The binder covered a mostly helical surface of the DUF5062 family protein from Photobacterium damselae. Lysine and glutamate side chains lay there beside a patch of leucines and aromatic residues, with a loop bordering the site. The binder was a nanobody (VHH), and residues are numbered sequentially along each chain, not by an antibody scheme. All structures and changes in binding were computed, and none was checked by experiment.

Target sequence: MNKMKNEAKLIKKALELGFSYAKQQGYGDLDKSVPANYRVEIIYRMLVECKQITPLAVDQEDSIHMKHKLAIWISRLLPPEHELLQ

Starting nanobody: DVQLVESGGGLVQAGGSLRLSCAASGFTFSFTSMYWGRQAPGKGREWVSDIGYDGSEIYYASSVKGRFTISRDNAKNTLYLQMNNLKPEDTALYYCVKLMRVTPGRLDAVWGQGTQVTVSS

Predicted starting complex, target first:
Amino acid sequence: MNKMKNEAKLIKKALELGFSYAKQQGYGDLDKSVPANYRVEIIYRMLVECKQITPLAVDQEDSIHMKHKLAIWISRLLPPEHELLQ
Amino acid sequence: DVQLVESGGGLVQAGGSLRLSCAASGFTFSFTSMYWGRQAPGKGREWVSDIGYDGSEIYYASSVKGRFTISRDNAKNTLYLQMNNLKPEDTALYYCVKLMRVTPGRLDAVWGQGTQVTVSS
Repeated sequence: MNKMKNEAKLIKKALELGFSYAKQQGYGDLDKSVPANYRVEIIYRMLVECKQITPLAVDQEDSIHMKHKLAIWISRLLPPEHELLQ
Repeated sequence: DVQLVESGGGLVQAGGSLRLSCAASGFTFSFTSMYWGRQAPGKGREWVSDIGYDGSEIYYASSVKGRFTISRDNAKNTLYLQMNNLKPEDTALYYCVKLMRVTPGRLDAVWGQGTQVTVSS
């Protein structure tokens, strides 16, 4: 697994879009109810449940790989010329 | 039922300023991340700037960074683009975009009709 350029910022944008998606899909205000250290996991699991991303292999289901999955997810949705994809 | 109505465009001389507005209706604006795009004559669509549902996570295209400012007023269901130091290259149809829902593999988007900005030299 190779880390992406701007991966930390991509993860922050992914969480923002994930919280927006959660509100729109009826999962509620996860940005208010989920402690910061669980936000990556909760958004990851919601995206898997909604079939937006494929689940990680069982032996790779950890915080580092979940973060990377979110970074890949957002990078595919952003315009190719987006500031974070430069 | 979703409507995005852009306004505030016009003809302006280079170096001038305009403030674009996007009035949103038919959805919960305060839940929704938004962005501005533009399309110049004879060219493809270009992403300009985006802003998170809560006003955070703001990003700009390199061609406009430092000159344009995106903002939103969730109480008024309105998205804004303040455009300063306009250049002839900024001439385009400007449109706002909302993400309607996420489908497998891609975000769906709804966009408005746009407002024309013309910058004369």

Each candidate was made from, and compared with, the best design up to that point, called the template.

## Candidate 1: Leu99→Trp

The predicted change in binding for Leu99→Trp, in CDR3, was an increase. The leucine had only grazed target Leu17 and Gln24, whereas the tryptophan lay against target Lys13, Leu17 and Leu78. Its broad ring probably covered nonpolar surface that leucine could not reach. Binder Val102 also gained a backbone hydrogen bond to target Gln25, and this candidate became the template.

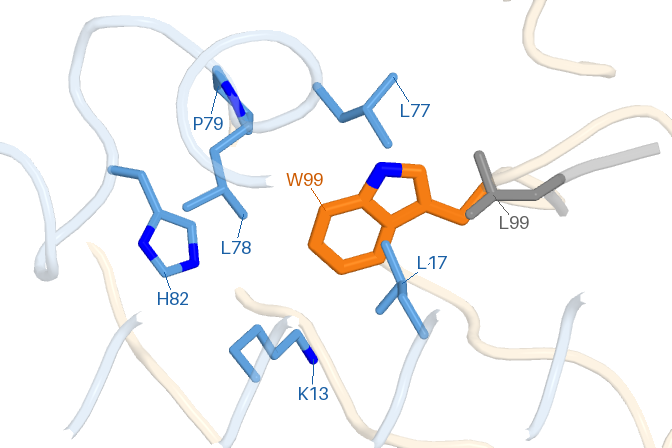
Leu99→Trp near target Lys13, Leu17 and Leu78, with the old side chain gray, the new one orange and target residues blue. Each close-up shows one of several predicted models, with close polar atoms joined by dashes; the description keeps to bonds found in a majority of the models.

## Candidate 2: Trp99→Val and Met100→Phe

Together, Trp99→Val and Met100→Phe in CDR3 produced looser modelled binding than the template. The tryptophan's packing was lost, as was the methionine's against target Leu17 and Tyr21, and both new residues merely brushed target Gln24. Reduced hydrophobic contact was the likely cause, although the cost could not be divided between the edits.

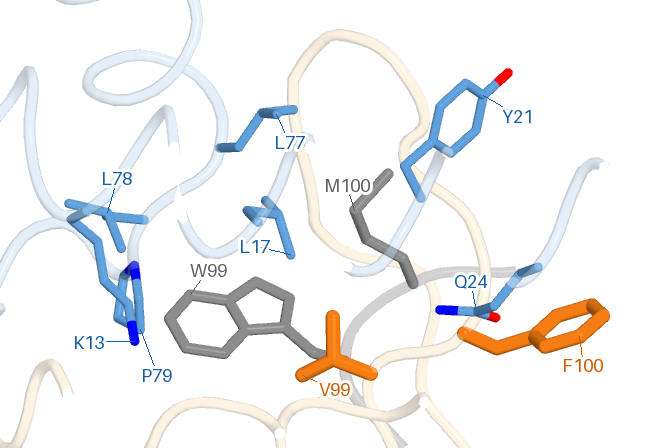
Trp99→Val and Met100→Phe with target Lys13, Leu17, Tyr21, Gln24 and Leu78.

## Candidate 3: Phe31→Tyr and Arg101→His

With Phe31→Tyr in CDR1 and Arg101→His in CDR3, predicted affinity was raised. Tyrosine kept the phenylalanine's backbone hydrogen bond to target Ser20 and its contact with target Lys23. The arginine had scarcely reached target Tyr21, and histidine made no lasting contact.

Nearby, binder Met100 gained a backbone hydrogen bond to target Gln24, while binder Val102 lost its bond to target Gln25 and settled against target Tyr21. A shift in CDR3 may have contributed, but neither edit could be credited alone. Both were carried forward.

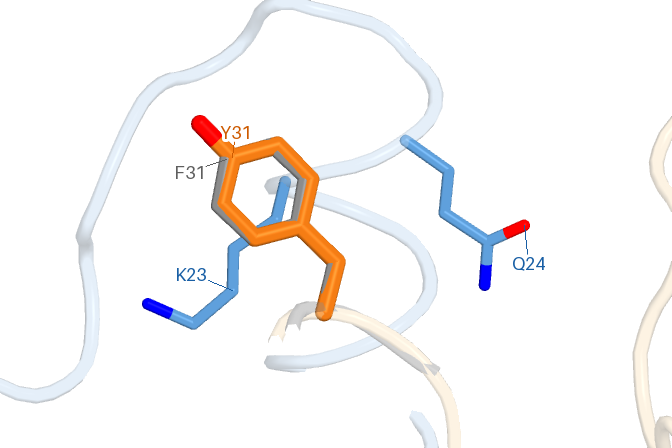
Phe31→Tyr beside target Lys23 and Gln24.

## Candidate 4: Tyr53→His

For Tyr53→His in CDR2, the computed change in binding was a decrease. Histidine kept the backbone hydrogen bond to target Glu16 and the packing against target Glu16, Phe19, Ser20 and Lys23. It added hydrogen bonds to that glutamate and lysine but lost the tyrosine's contact with target Asp31.

Binder Asp54 also came close to the like-charged target Glu16, and binder Met100 and Val102 lost contacts with target Gln24. These costs may have outweighed the new bonds.

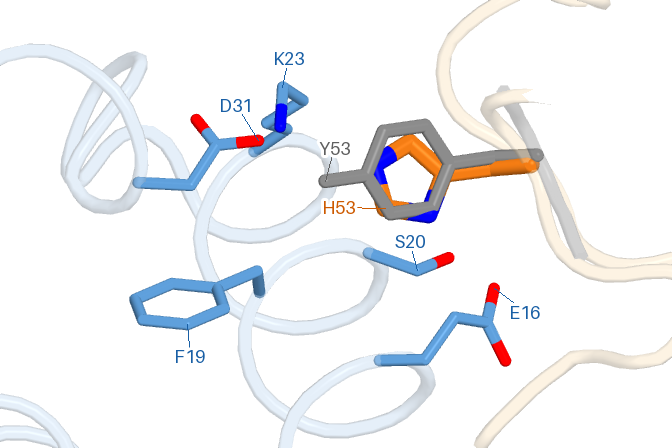
Tyr53→His among target Glu16, Phe19, Ser20, Lys23 and Asp31.

## Candidate 5: Gly52→Tyr

Gly52→Tyr in CDR2 gave far looser predicted binding than the template. The glycine had been in light contact with target Lys13 and Glu16, and the variant could not be placed reliably on the target. A plausible reading was that an aromatic ring had no room so close to the helix.

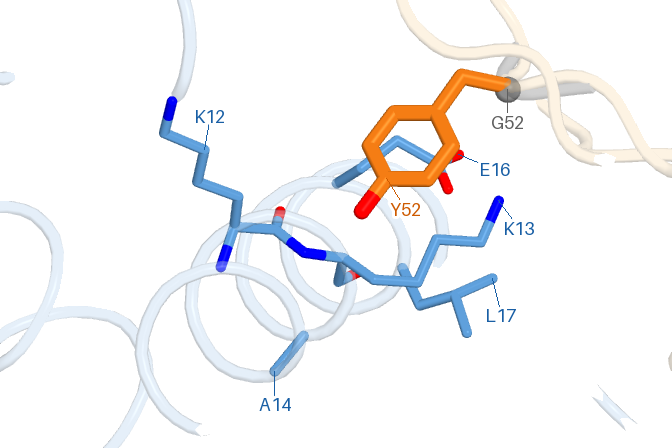
Gly52→Tyr laid onto the template's pose, near target Lys12, Lys13, Glu16 and Leu17.

## Candidate 6: Trp99→Thr

With Trp99→Thr in CDR3, expected affinity was lowered. The tryptophan had rested against target Lys13, Leu17 and Leu78 and, in this template, hydrogen-bonded to the backbone of target Leu77. Threonine only skimmed target Gln24, with which binder Lys98, Met100 and Val102 all lost contacts. This single edit supported the inference that the position suited a large ring.

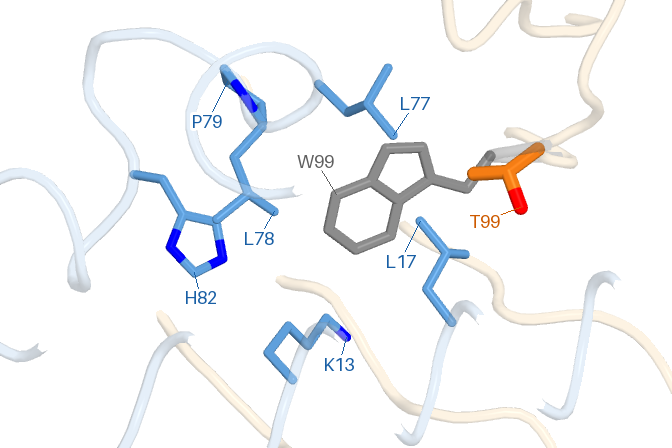
Trp99→Thr with target Lys13, Leu17, Leu77 and Leu78.

## Candidate 7: Tyr59→Lys

The predicted effect of Tyr59→Lys, in CDR2, was a large decrease in binding. The tyrosine had lain across target His82, Glu83 and Leu84. No dependable model of the new complex emerged, so the lysine's contacts were unknown, but a flexible, charged chain was probably a poor substitute for the flat ring.

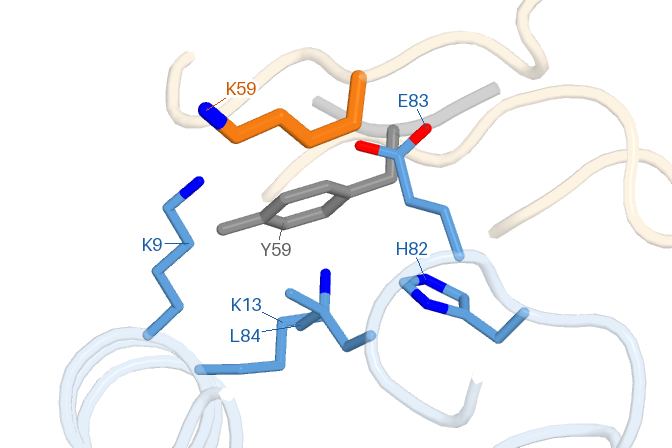
Tyr59→Lys near target Lys13, His82, Glu83 and Leu84.

## Candidate 8: Ala109→Asn

Ala109→Asn in CDR3 produced tighter modelled binding than the template. Neither residue made steady contact with the target, so direct contacts did not explain the result. Elsewhere, binder Glu57 gained a salt bridge to target Lys12, and binder Met100 replaced binder Leu107 against target Leu77, possibly through a change in loop shape. The edit joined Tyr31, Trp99 and His101 in the template.

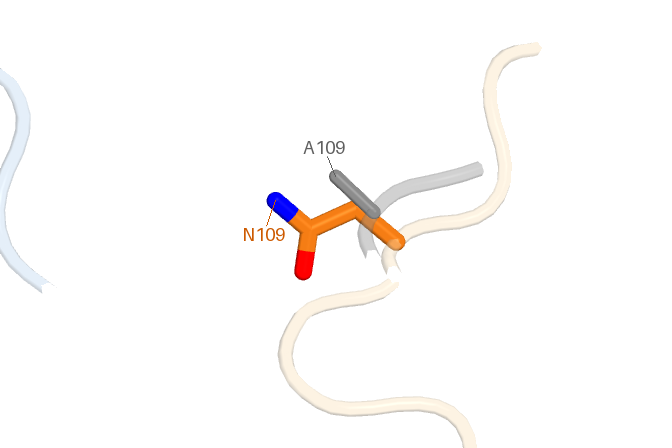
Ala109→Asn, with no target residue close enough to be drawn.

## Candidate 9: Tyr53→Arg

With Tyr53→Arg in CDR2, predicted affinity was sharply lowered. Arginine stayed on target Glu16 and formed a salt bridge with target Asp31, but gave up the ring's packing against target Phe19, Ser20 and Lys23. Binder Tyr31 also lost its backbone bond to target Ser20. The new charge pair apparently could not make up for a poorer fit along the helix.

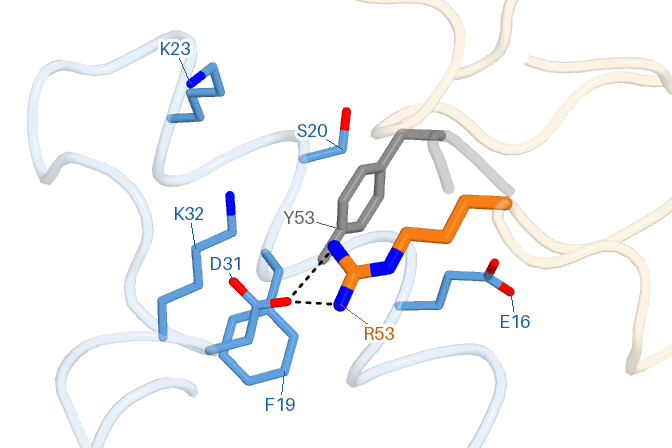
Tyr53→Arg among target Glu16, Phe19, Ser20, Lys23 and Asp31.

## Candidate 10: Gly52→Lys

The computed change in binding for Gly52→Lys was a large decrease. Lysine pressed against target Glu16, which glycine had hardly touched, but its CDR2 neighbours lost backbone hydrogen bonds: Tyr53 to target Glu16, and Glu57 to target Lys13. The added side chain seemed to wedge the loop off the helix, despite a charge complementary to glutamate.

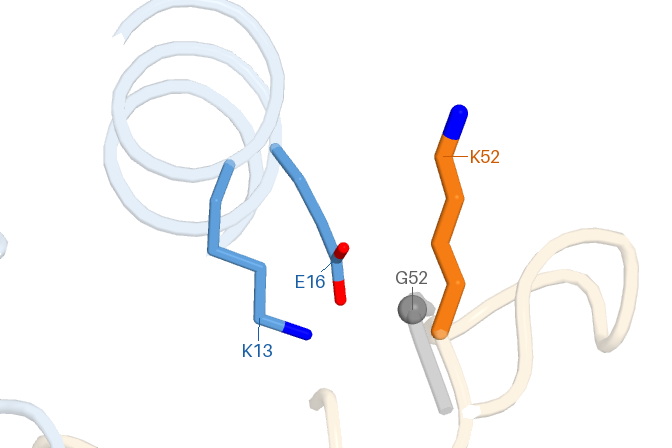
Gly52→Lys beside target Lys13 and Glu16.

## Candidate 11: Gly52→Gln and Val102→Gln

Gly52→Gln in CDR2, combined with Val102→Gln in CDR3, gave much looser predicted binding. Like lysine, glutamine at binder position 52 lay against target Glu16, and the same neighbouring backbone bonds disappeared. At binder position 102, packing against target Tyr21 and Gln25 gave way to a hydrogen bond with that tyrosine. The repeated pattern suggested crowding in CDR2, although the edits were not tested separately.

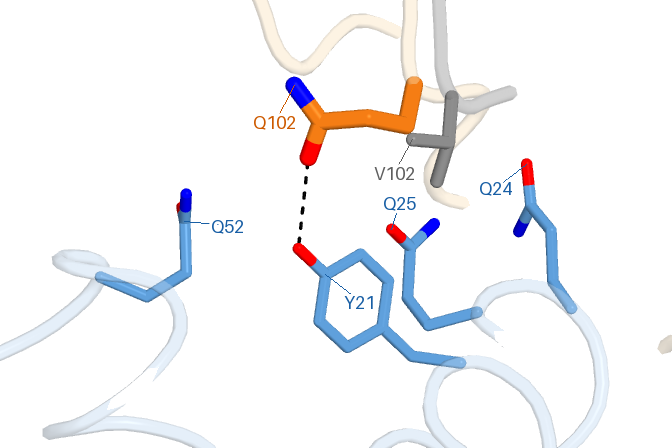
Val102→Gln with target Tyr21, Gln24 and Gln25.

## Candidate 12: Tyr53→His and Met100→Ala

With Tyr53→His in CDR2 and Met100→Ala in CDR3, modelled affinity was lowered. Histidine hydrogen-bonded to target Glu16 but retained packing only against target Phe19. Methionine had spanned target Leu17, Tyr21, Trp73 and Leu77, of which alanine reached just Leu17. New hydrogen bonds from binder Ser33 and Ser56 to target Ser20 and Lys32, respectively, apparently did not offset the thinner packing at both sites.

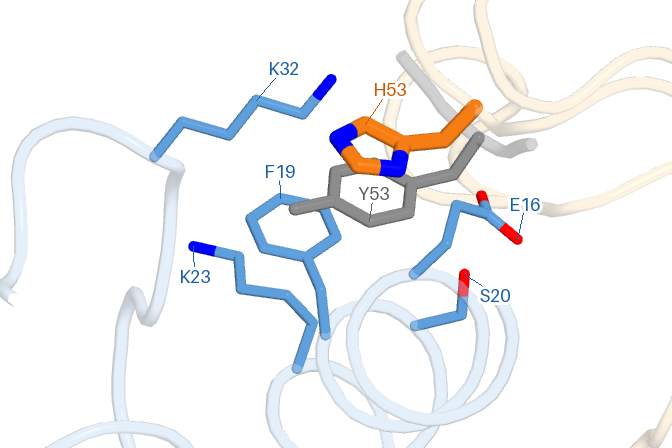
Tyr53→His near target Glu16, Phe19, Ser20, Lys23 and Lys32.

## Candidate 13: Glu57→Asp

For Glu57→Asp in CDR2, the predicted change in binding was a decrease. Aspartate preserved the backbone hydrogen bond to target Lys13 but lost the salt bridge to target Lys12, and its charge sat close to target Glu16. Shortening the side chain by one carbon thus appeared to exchange attraction for repulsion.

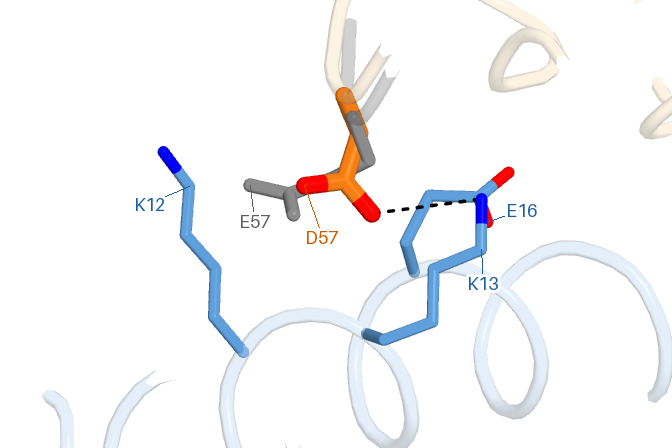
Glu57→Asp beside target Lys12, Lys13 and Glu16.

## Candidate 14: Tyr31→Arg and Tyr53→Phe

Tyr31→Arg in CDR1 and Tyr53→Phe in CDR2 together produced far looser computed binding. Both tyrosines had leaned on target Lys23 and made backbone hydrogen bonds to its helix. The variant's placement was too uncertain to assign contacts, and the effect of a positive charge near that lysine could not be separated from the loss of the hydroxyl at binder position 53.

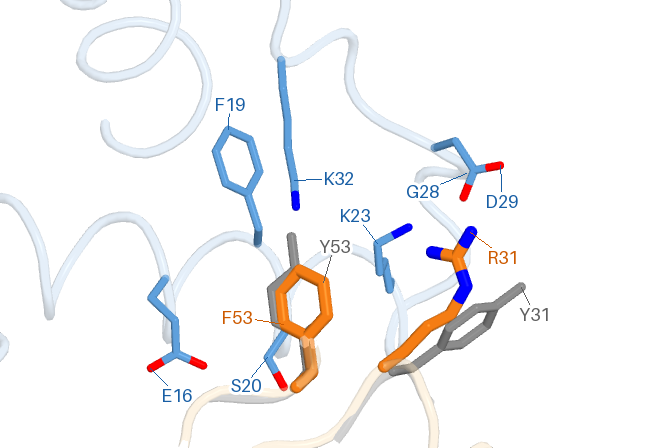
Tyr31→Arg and Tyr53→Phe laid onto the template's pose, near target Glu16, Phe19, Ser20 and Lys23.

## Candidate 15: Tyr53→Ser

With Tyr53→Ser in CDR2, expected affinity was greatly lowered. Serine held the backbone hydrogen bond to target Glu16 but none of the packing against target Glu16, Phe19, Ser20 and Lys23. This suggested that much of the tyrosine's value lay in the surface its ring covered.

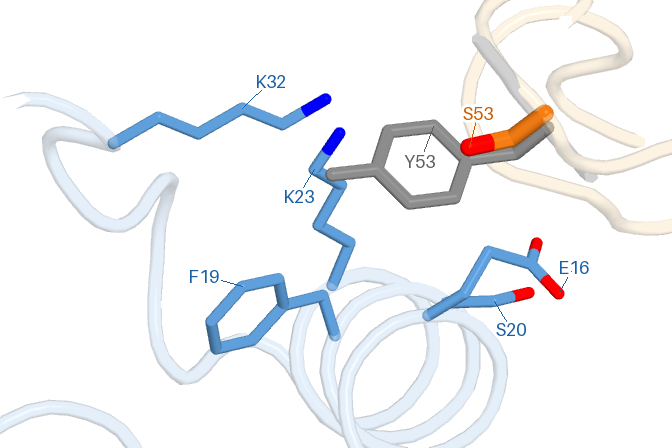
Tyr53→Ser among target Glu16, Phe19, Ser20 and Lys23.

## Candidate 16: Ser33→His and Met100→Trp

The predicted result of Ser33→His in CDR1 with Met100→Trp in CDR3 was a large decrease in binding. Serine had hydrogen-bonded to target Glu16, and methionine had fitted among target Leu17, Tyr21, Trp73 and Leu77. The variant yielded no trustworthy bound arrangement. Both replacements were bulkier and ring-bearing, so either might have crowded the interface.

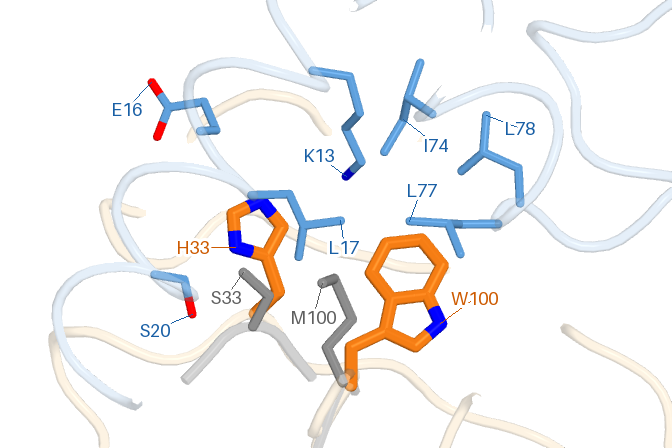
Ser33→His and Met100→Trp with target Glu16, Leu17, Ser20 and Leu77.

## Candidate 17: Tyr31→Met

Tyr31→Met in CDR1 gave looser modelled binding than the template. Methionine reproduced the backbone bond to target Ser20 and the contact with target Lys23, but binder Tyr53 no longer packed against either residue. An aromatic ring at binder position 31 may therefore have helped hold that tyrosine in place.

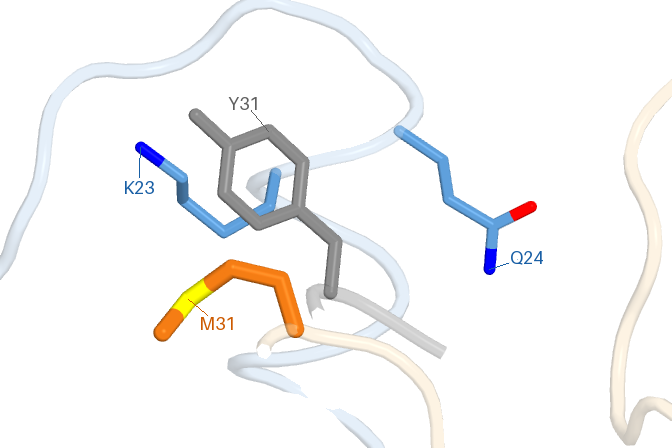
Tyr31→Met beside target Lys23 and Gln24.

## Candidate 18: Asp50→Trp

With Asp50→Trp in CDR2, predicted affinity fell steeply. Aspartate had formed a salt bridge with target Lys13 and a hydrogen bond with target His82. The variant could not be positioned with confidence, but a bulky, neutral ring could not supply that charge pair and probably fitted the polar site poorly.

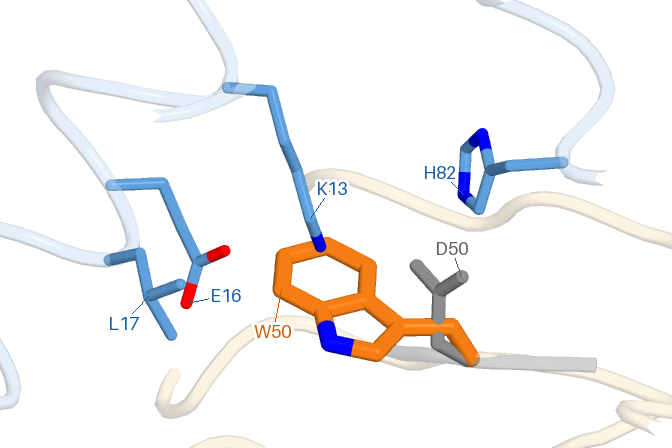
Asp50→Trp laid onto the template's pose, near target Lys13, Glu16, Leu17 and His82.

## Candidate 19: Ser33→Arg

The computed change in binding for Ser33→Arg, in CDR1, was a large decrease. Arginine replaced the serine's hydrogen bond to target Glu16 with a salt bridge, but also brought positive charge close to target Lys13. Although binder Trp99 gained contact with target Ile74, binder Tyr31 lost its bond to target Ser20, and binder Tyr53 lost packing against target Ser20 and Lys23. Bulk and repulsion probably outweighed the gains.

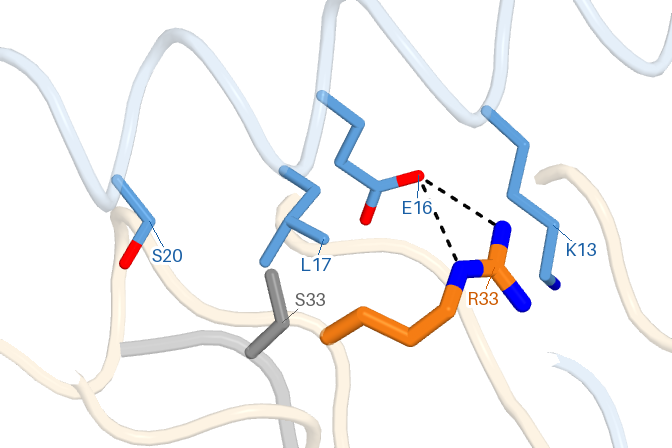
Ser33→Arg among target Lys13, Glu16, Leu17 and Ser20.

## The best design and the target's preferences

Candidate 8 ranked best overall. It carried Phe31→Tyr, Leu99→Trp, Arg101→His and Ala109→Asn, had a confidently modelled interface, and was predicted to bind far better than the starting nanobody.

Final sequence: DVQLVESGGGLVQAGGSLRLSCAASGFTFSYTSMYWGRQAPGKGREWVSDIGYDGSEIYYASSVKGRFTISRDNAKNTLYLQMNNLKPEDTALYYCVKWMHVTPGRLDNVWGQGTQVTVSS

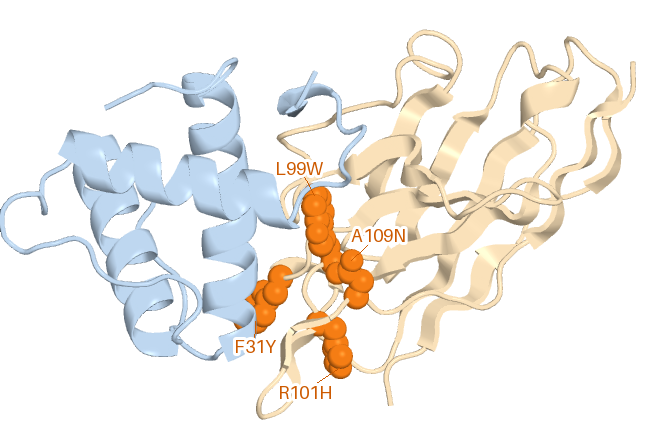
The whole final complex, with the target pale blue, the binder pale orange and the side chains that differ from the start as orange spheres.

In CDR3, the predictions favored tryptophan at binder position 99, covering target Lys13, Leu17 and Leu78. Beside it, the flexible, nonpolar Met100 reached target Leu17, Tyr21, Trp73 and Leu77, although it was replaced only in paired edits. Asparagine was preferred to alanine at binder position 109 without steadily touching the target.

In CDR1 and CDR2, the predictions favored tyrosines at binder positions 31 and 53 along the target helix, and at 59 against target His82 to Leu84. They also favored acidic residues that reached the target's lysines, with binder Asp50 paired to Lys13 and binder Glu57 to Lys12. Near target Glu16, small residues fared best: glycine at binder position 52 and serine at 33. Binder framework residues Trp47, Tyr60 and Lys65 engaged the target between Pro79 and Glu83 but were never varied.

The changes to avoid, on these predictions, were added bulk at binder positions 33, 50 and 52, a shorter acid at 57, and removal of the large rings at 31, 53, 59 and 99. New salt bridges did not improve predicted binding when they came at the expense of existing packing and backbone hydrogen bonds.